Designing a minibinder for a probable 2-phosphosulfolactate phosphatase

The target was a probable 2-phosphosulfolactate phosphatase from Bacillaceae.

Target sequence: MIISYLPECQIEWGKRGVREAANRGDIVIIVDVLSFSSTVVTGLNYGAIIYPYPPHLNGKAYAQSLGAQYILGRAEAARLGAPTLSPVTFNHSHDRQKYVLSSLNGAFCTWIASHIPALFIGSLLNASSVASAANQLSASLNANITVVPCGELWNGVKEFEDSLRPAMEDYLGAGAILSRIEGKRSAEVQVCIGAFQYSKSTLSRLIWECTSGVELRERGFEKDVKHCSRLNIYQTVPILKNQHFSEYTTTI

Starting binder sequence: MRDDDDEDDDEELKELQKRYEKAFQKYMKLINSLGKGSGPAVKESNKAYDIFEKYFNALQRFKERKRR

Predicted complex (target, then binder):
Amino acid sequence: MIISYLPECQIEWGKRGVREAANRGDIVIIVDVLSFSSTVVTGLNYGAIIYPYPPHLNGKAYAQSLGAQYILGRAEAARLGAPTLSPVTFNHSHDRQKYVLSSLNGAFCTWIASHIPALFIGSLLNASSVASAANQLSASLNANITVVPCGELWNGVKEFEDSLRPAMEDYLGAGAILSRIEGKRSAEVQVCIGAFQYSKSTLSRLIWECTSGVELRERGFEKDVKHCSRLNIYQTVPILKNQHFSEYTTTI
Amino acid sequence: MRDDDDEDDDEELKELQKRYEKAFQKYMKLINSLGKGSGPAVKESNKAYDIFEKYFNALQRFKERKRR
Repeated sequence: MIISYLPECQIEWGKRGVREAANRGDIVIIVDVLSFSSTVVTGLNYGAIIYPYPPHLNGKAYAQSLGAQYILGRAEAARLGAPTLSPVTFNHSHDRQKYVLSSLNGAFCTWIASHIPALFIGSLLNASSVASAANQLSASLNANITVVPCGELWNGVKEFEDSLRPAMEDYLGAGAILSRIEGKRSAEVQVCIGAFQYSKSTLSRLIWECTSGVELRERGFEKDVKHCSRLNIYQTVPILKNQHFSEYTTTI
Repeated sequence: MRDDDDEDDDEELKELQKRYEKAFQKYMKLINSLGKGSGPAVKESNKAYDIFEKYFNALQRFKERKRR
């Protein structure tokens, strides 16, 4: 009888990180601070029902089949001139409303690991609460935890170039979550936690000034940047069930 | 003629979209049938993922080229 195994926690970037974590059977926490994760957490906080969907598929038909409204992630919507649901616009009128949310990074990462039993959405908004949920499931499932900062995509990527642009805000969101995860910490995890702890007192300023923050502000979404940079203002923990995000509740 | 070039681009987009959707469906079918931890099944799903990601990236490049 093996009694004293401590679970391990890891940080791995992007679509490759999610797929590797899923193949190991890890609990996965997807982090896309600007803005997929923050939109999901905020929406569920107000009772919205959010279905992630990969980009470049027929999201309108998918939404119609669900009786849902089709919306895009902020970056994709801005590039296509399409409607988007800003996280700061959520309120109680969105209770029980169904939305299909497509995004190049967060929704894509969600779908490529959608088969695993424990896929959470983490952000700065719910960092402590999602970490607590992951700790509980890790103990119950005897499973390791991987936090995946999704990152962004470079524009103008040539064939055979790596498209992943690391995103500071996703790294800091991952650090916030990892600081509350129990178990063995790799060197990569320790450095990520250190980056968050160093940045904590200037968090809002750093996210306002980072590449992704500037991009959103230049497109008129400065209120979203301020909202997504807030730390632990929600206890909402989205977990993927039946192709949509549900509120995670502790099972006894 | 310019119309011929536009028709070639439209046909290219349609073909990329079709291959992307097919690759997505194949990947999803494999991961939804995986169960836990089979080495050969995981290897097959990884191959399907590579094809799925290949067409995602091709669509990204095509759409960025058209926007410029």

Every structure and every shift in binding described here was computed by a model, and none was measured.

1. Grafting D10E onto the starting design, our first reference, left its predicted grip on the target about the same. Position 10, in the binder's first helix, made no lasting contact as either Asp or Glu. A hydrogen bond from the binder's Gln17 to the backbone of the target's His56 disappeared, apparently at little cost. We kept the reference.

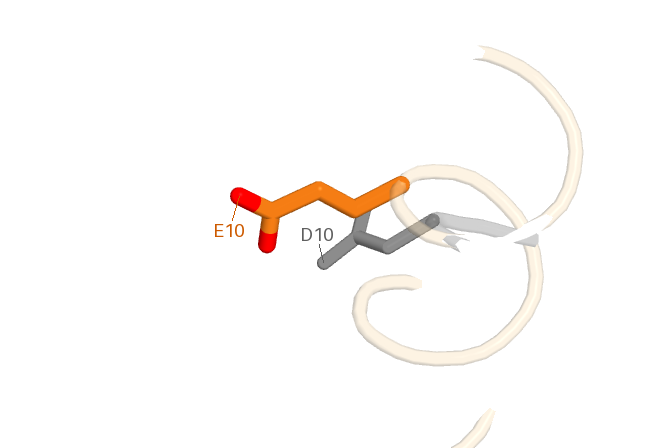
D10E, with the old side chain in gray and the new one in orange; target residues, blue in these close-ups, are too distant to appear here. These views use one predicted model apiece and draw its polar contacts as dashes; the text follows the consensus of the predictions, so the two can differ.

2. According to the structural model, Y20I decreased binding. In the first helix, the binder's Tyr20 had rested against His56 and Leu57 in a target loop and hydrogen-bonded to the backbone of Pro55. Ile kept only the contact with Leu57, and the binder's Gln17, Glu21 and Phe56 lost contacts too. A short, branched side chain probably could not cover this loop as the ring had. Tyr20 stayed.

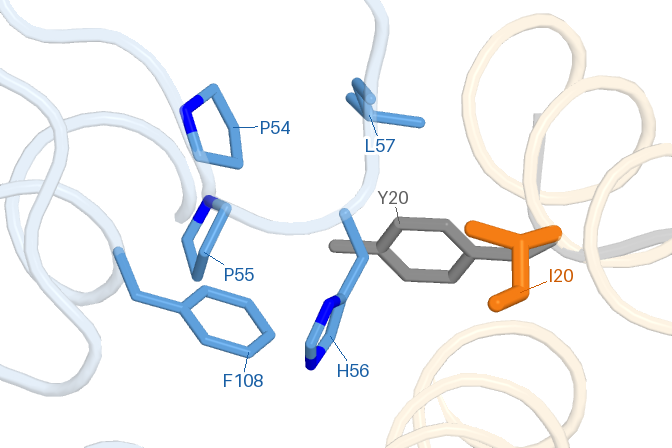
Y20I beside the target's Pro54, Pro55, His56, Leu57 and Phe108.

3. A note on E21I, M28D, N57S and L59G together: predicted binding went down sharply. The binder's Glu21, Met28 and Leu59 had lain against the target's Leu57, Trp111 and His56, respectively, while its Asn57 had grazed Ser163. The model could not place the variant reliably, so there were no new contacts to read. A charge beside Trp111 or a glycine within the second helix could each have hurt, but neither was tested alone. We dropped all four.

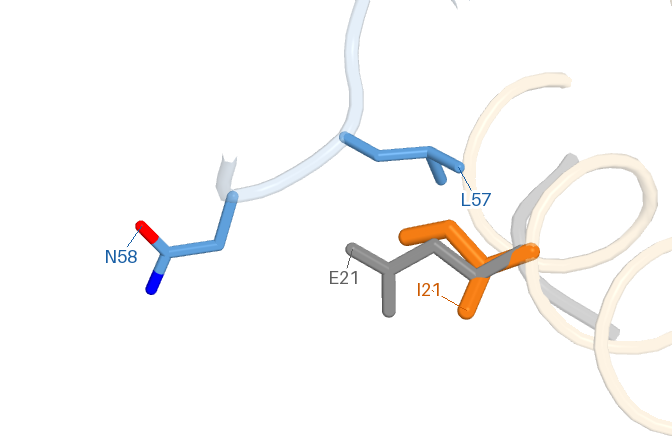
E21I near the target's Leu57 and Asn58.

4. If the binder took on R68L, its engagement with the target was expected to be largely preserved. This last residue of the binder's tail held no stable contact as Arg or Leu, which probably explains why losing its charge mattered so little. The hydrogen bond from the binder's Gln17 again vanished without evident penalty. The reference stood.

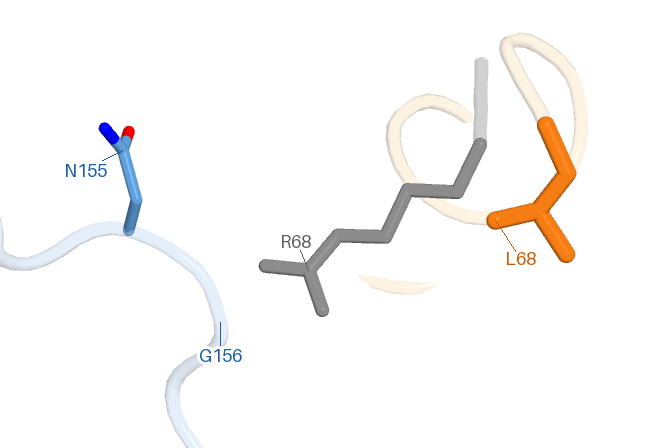
R68L with the target's Asn155 and Gly156.

5. Grafting I31D, N32T, V42L and F56R onto the reference greatly loosened its predicted grip. The binder's Ile31 and, faintly, Asn32 had met the target's His115, and its Val42 had met Asn23. The binder's Phe56, in the second helix, had nestled among the target's Pro55, His56, Leu104, Phe108 and Leu153. No trustworthy arrangement emerged for the variant. Putting Arg into that largely hydrophobic pocket was a plausible cause, though the other changes could have contributed. None was kept.

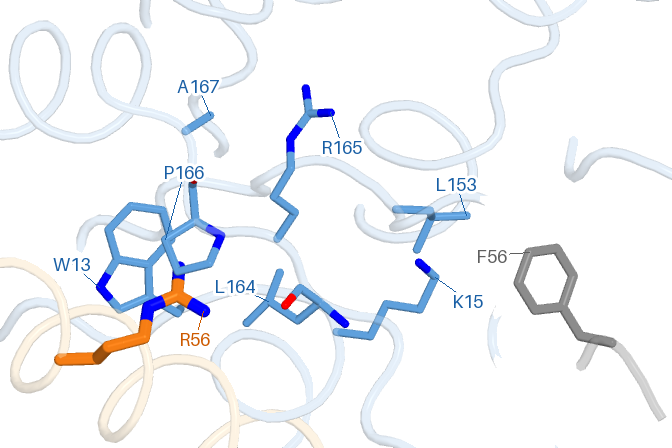
F56R, with the variant laid onto the earlier design's pose, near target residues including Trp13, Lys15 and Leu153.

6. According to the structural model, F56E decreased binding severely. Here the binder's position 56 changed alone. Glu formed a salt bridge with the target's Lys15 and still touched Phe108, but gave up Pro55, His56, Leu104 and Leu153. Burying a carboxylate costs it its surrounding water, and the new ion pair apparently could not replace a ring that filled the pocket. Phe56 stayed.

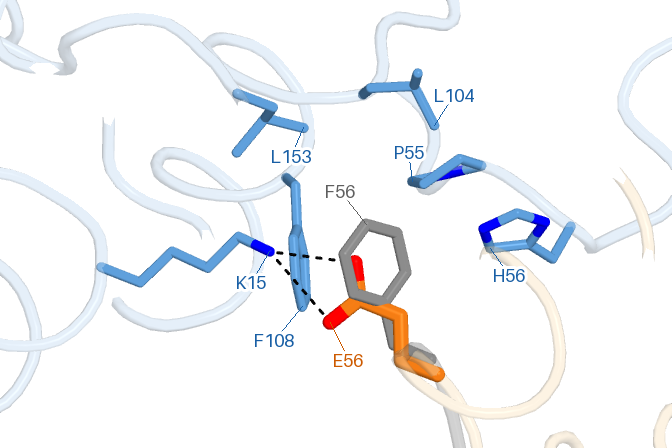
F56E among the target's Lys15, Pro55, His56, Leu104, Phe108 and Leu153.

7. A note on M28F, Y49I, F52V and E64K together: predicted binding went down. The first three positions kept their target partners: Trp111 for Phe28, Arg19 and Ile112 for Ile49, and Phe108 for Val52. The binder's Lys64 lay against the target's Asn155, whereas Glu had hydrogen-bonded to the backbone of Gly156. Nearby, the binder's Tyr27 let go of the target's Ile112, although new contacts appeared elsewhere. Smaller side chains at 49 and 52 may have covered the surface less well, but no single cause was isolated. We kept the reference.

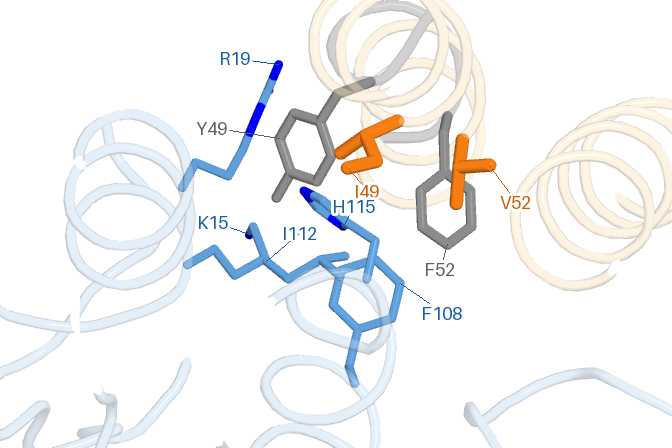
Y49I and F52V facing the target's Lys15, Arg19, Phe108, Ile112 and His115.

8. If the binder took on Y49W, E53L, L59A and E64D, its engagement was expected to be badly impaired. These second-helix positions had reached the target's Arg19 and Ile112, Lys15 (only just), His56 and Gly156, in that order. The variant could not be positioned with any certainty. Trp might have crowded its neighbors, and the shorter Ala and Asp might have fallen short of their partners, but no contacts were available to settle it. All four were discarded.

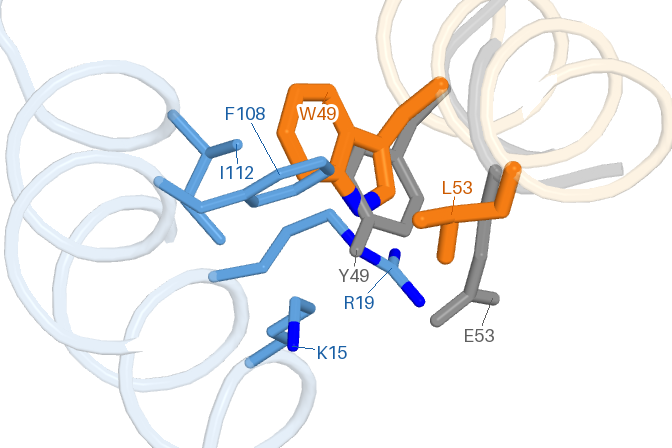
Y49W and E53L, with the variant laid onto the earlier design's pose, near the target's Lys15, Arg19, Phe108 and Ile112.

9. Grafting E53M onto the reference improved its predicted grip. The binder's Glu53 had only brushed the target's Lys15, whereas Met settled against both Lys15 and Phe108. Lysine has a hydrocarbon stem beneath its charge, and a flexible, nonpolar side chain probably suited the space between that stem and the ring. The binder's Phe24, Asn46 and Tyr49 also gained contacts, with the target's Phe108, Arg19 and Lys15 backbone, respectively. This variant became the reference.

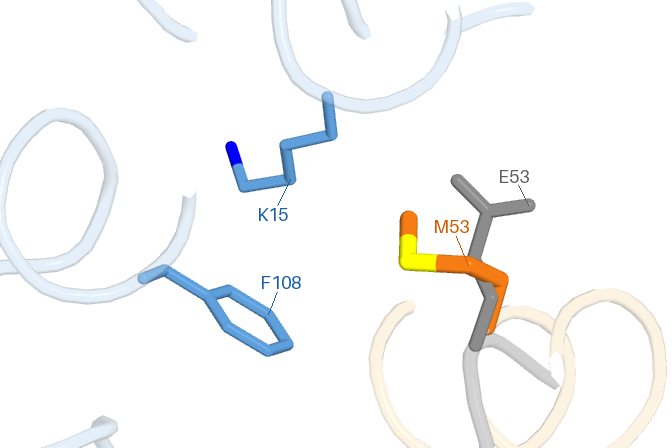
E53M with the target's Lys15 and Phe108.

10. According to the structural model, Q60H left binding essentially unaffected. Like Gln before it, the binder's His60 hydrogen-bonded to the target's His56, and its ring also reached Leu104 and Leu153. However, the binder's Phe24, Phe52 and Phe56 lost touch with the target's Phe108, Ile112 and Lys15, so gains and losses may have canceled. The reference still carried only E53M.

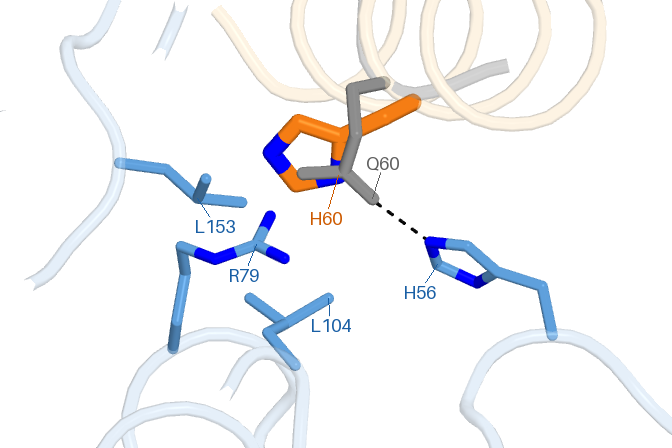
Q60H among the target's His56, Arg79, Leu104 and Leu153.

11. A note on L34V, V42L, N46H and F52H together: predicted binding went down steeply. In the binder's connecting loop, Val34 lost Leu's faint contact with the target's His115. In its second helix, Leu42 scarcely reached the target's Asn23, His46 lacked Asn's hydrogen bonds to Arg19 and Asn23, and His52 kept Phe108 but lost Ile112. A new salt bridge from the binder's Lys54 to the target's Glu159 did not rescue the variant. The missing hydrogen bonds and a more polar ring beside Phe108 were both plausible causes. We kept none of these changes.

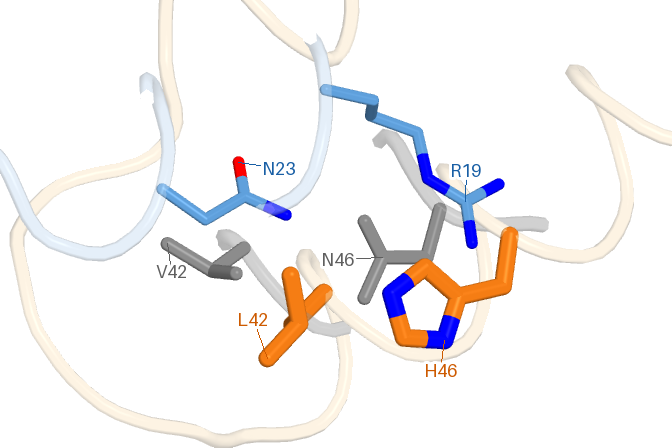
N46H and V42L opposite the target's Arg19 and Asn23.

12. If the binder took on Y20F, Y49F, F52M and Q60H, its engagement was expected to be enhanced. The binder's Phe20 gave up the hydrogen bond to the target's Pro55, kept His56 and Leu57, and added Phe108. Its Phe49 likewise shed hydrogen bonds to the backbone of the target's Lys15 and Arg16, lying instead against those residues, Arg19 and Ile112. The binder's Met52 held the target's Phe108 but not Ile112, while its His60 traded His56 for Leu153 and a hydrogen bond to the backbone of Trp154. The binder's Asn57 also gained a hydrogen bond to the target's Ser163. Q60H had been neutral alone, so the benefit presumably came from the other changes or from the combination. All four joined E53M in the new reference.

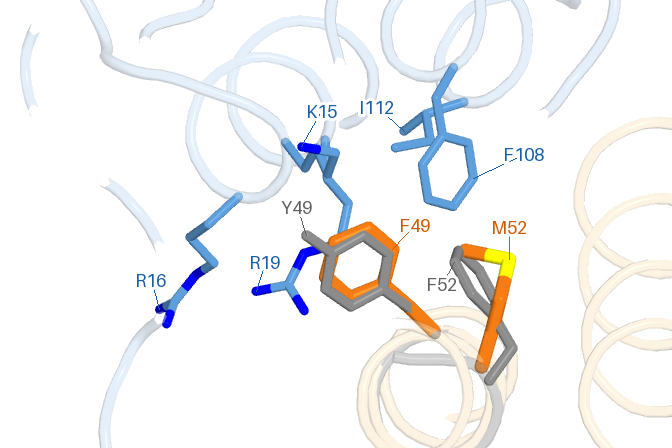
Y49F and F52M against the target's Lys15, Arg16, Arg19, Phe108 and Ile112.

13. Grafting F20R onto the reference loosened its predicted grip. The binder's Arg20 restored a hydrogen bond to the backbone of the target's Pro55 and kept Leu57, but lost His56 and Phe108. The binder's Asn46 also lost its hydrogen bond to the target's Arg19. Taken with Y20I, this suggested that an aromatic ring mattered more here than the bond to Pro55. Phe20 stayed.

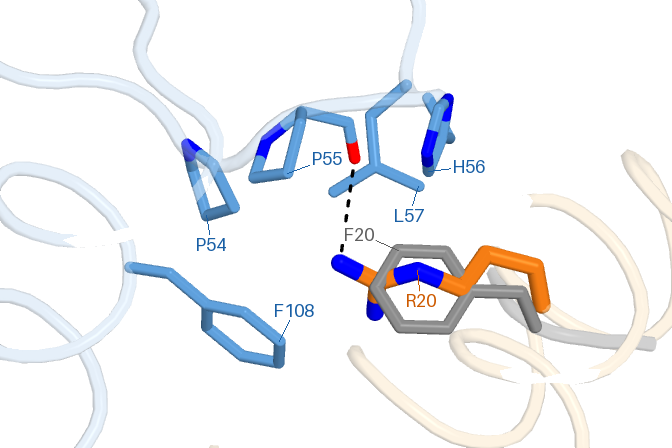
F20R beside the target's Pro54, Pro55, His56, Leu57 and Phe108.

14. According to the structural model, E21L, F56V, E64K and R67T together decreased binding markedly. The binder's Val56 only skimmed the target's Lys15, Leu153 and Ser163, vacating most of the pocket Phe had filled. Its Leu21 lost the target's Leu57, Lys64 went from Glu's contact with Asn155 to a faint one with Gly156, and Thr67 lost Arg's slight touch on Asn155. The whole binder shifted. Given F56E, the missing ring was the leading suspect, though it was not isolated here. The reference stood.

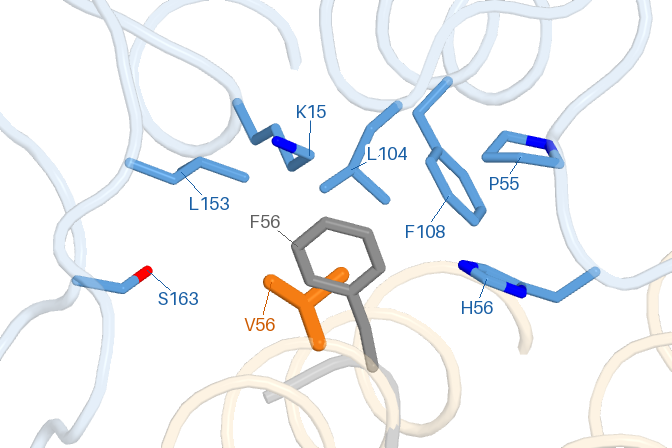
F56V among target residues including Lys15, His56, Leu104, Phe108 and Leu153.

15. A note on E64N: predicted binding stayed about where it was. Near the end of the second helix, the binder's Glu64 had leaned on the target's Asn155, while Asn only grazed Trp154, Asn155 and Gly156. Neither the charge nor the closer contact seemed important at this edge of the interface. Glu64 was retained.

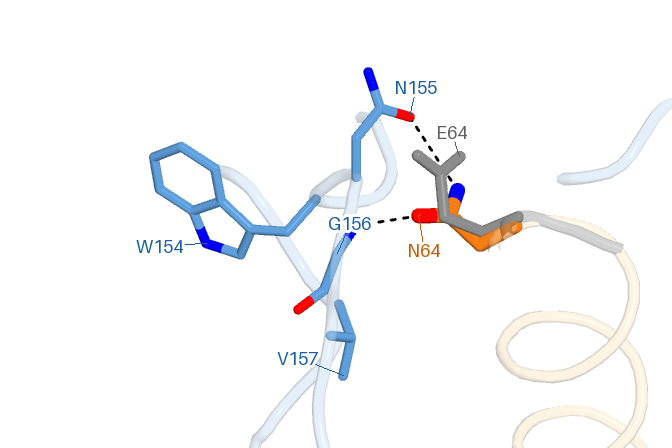
E64N alongside the target's Trp154, Asn155, Gly156 and Val157.

The best design was therefore variant 12, carrying Y20F, Y49F, F52M, E53M and Q60H. It was predicted to bind far better than the starting design, and its interface was modelled with confidence.

Final binder sequence: MRDDDDEDDDEELKELQKRFEKAFQKYMKLINSLGKGSGPAVKESNKAFDIMMKYFNALHRFKERKRR

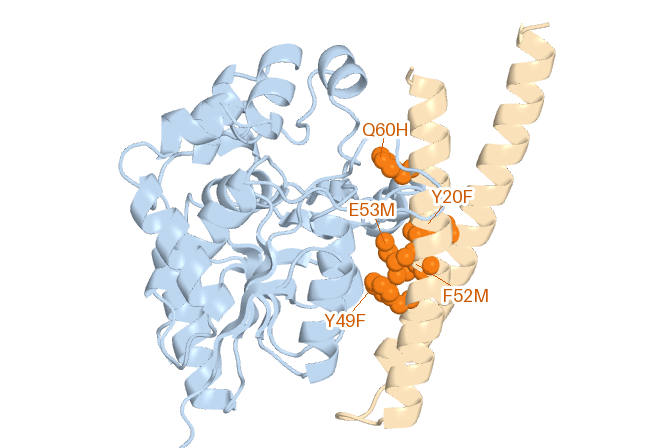
The final complex, with the target in pale blue, the binder in pale orange and the side chains that differ from the start as orange spheres.

So what did this target want? The predictions favored nonpolar coverage of its Phe108 and the surrounding surface. On the binder, that meant Phe56 in the pocket lined by Pro55, His56, Leu104 and Leu153, an aromatic ring at 20 against the His56–Leu57 loop, and Met53 between Lys15 and Phe108. The binder's Phe49 and Met52 fitted this picture, though they were favored only as part of a group.

Around that core, the best model kept the binder's Phe24 and Met28 on the target's Trp111, Tyr27 on Ile112, Asn46 hydrogen-bonded to Arg19 and Asn23, and Asp50 paired with Arg19. None of these was changed alone. Binder positions 10, 60, 64 and 68 each tolerated a single substitution with little predicted effect. Above all, the predictions argued against trading the rings at 20 and 56 for small or charged side chains, even when the replacement offered a new hydrogen bond or salt bridge.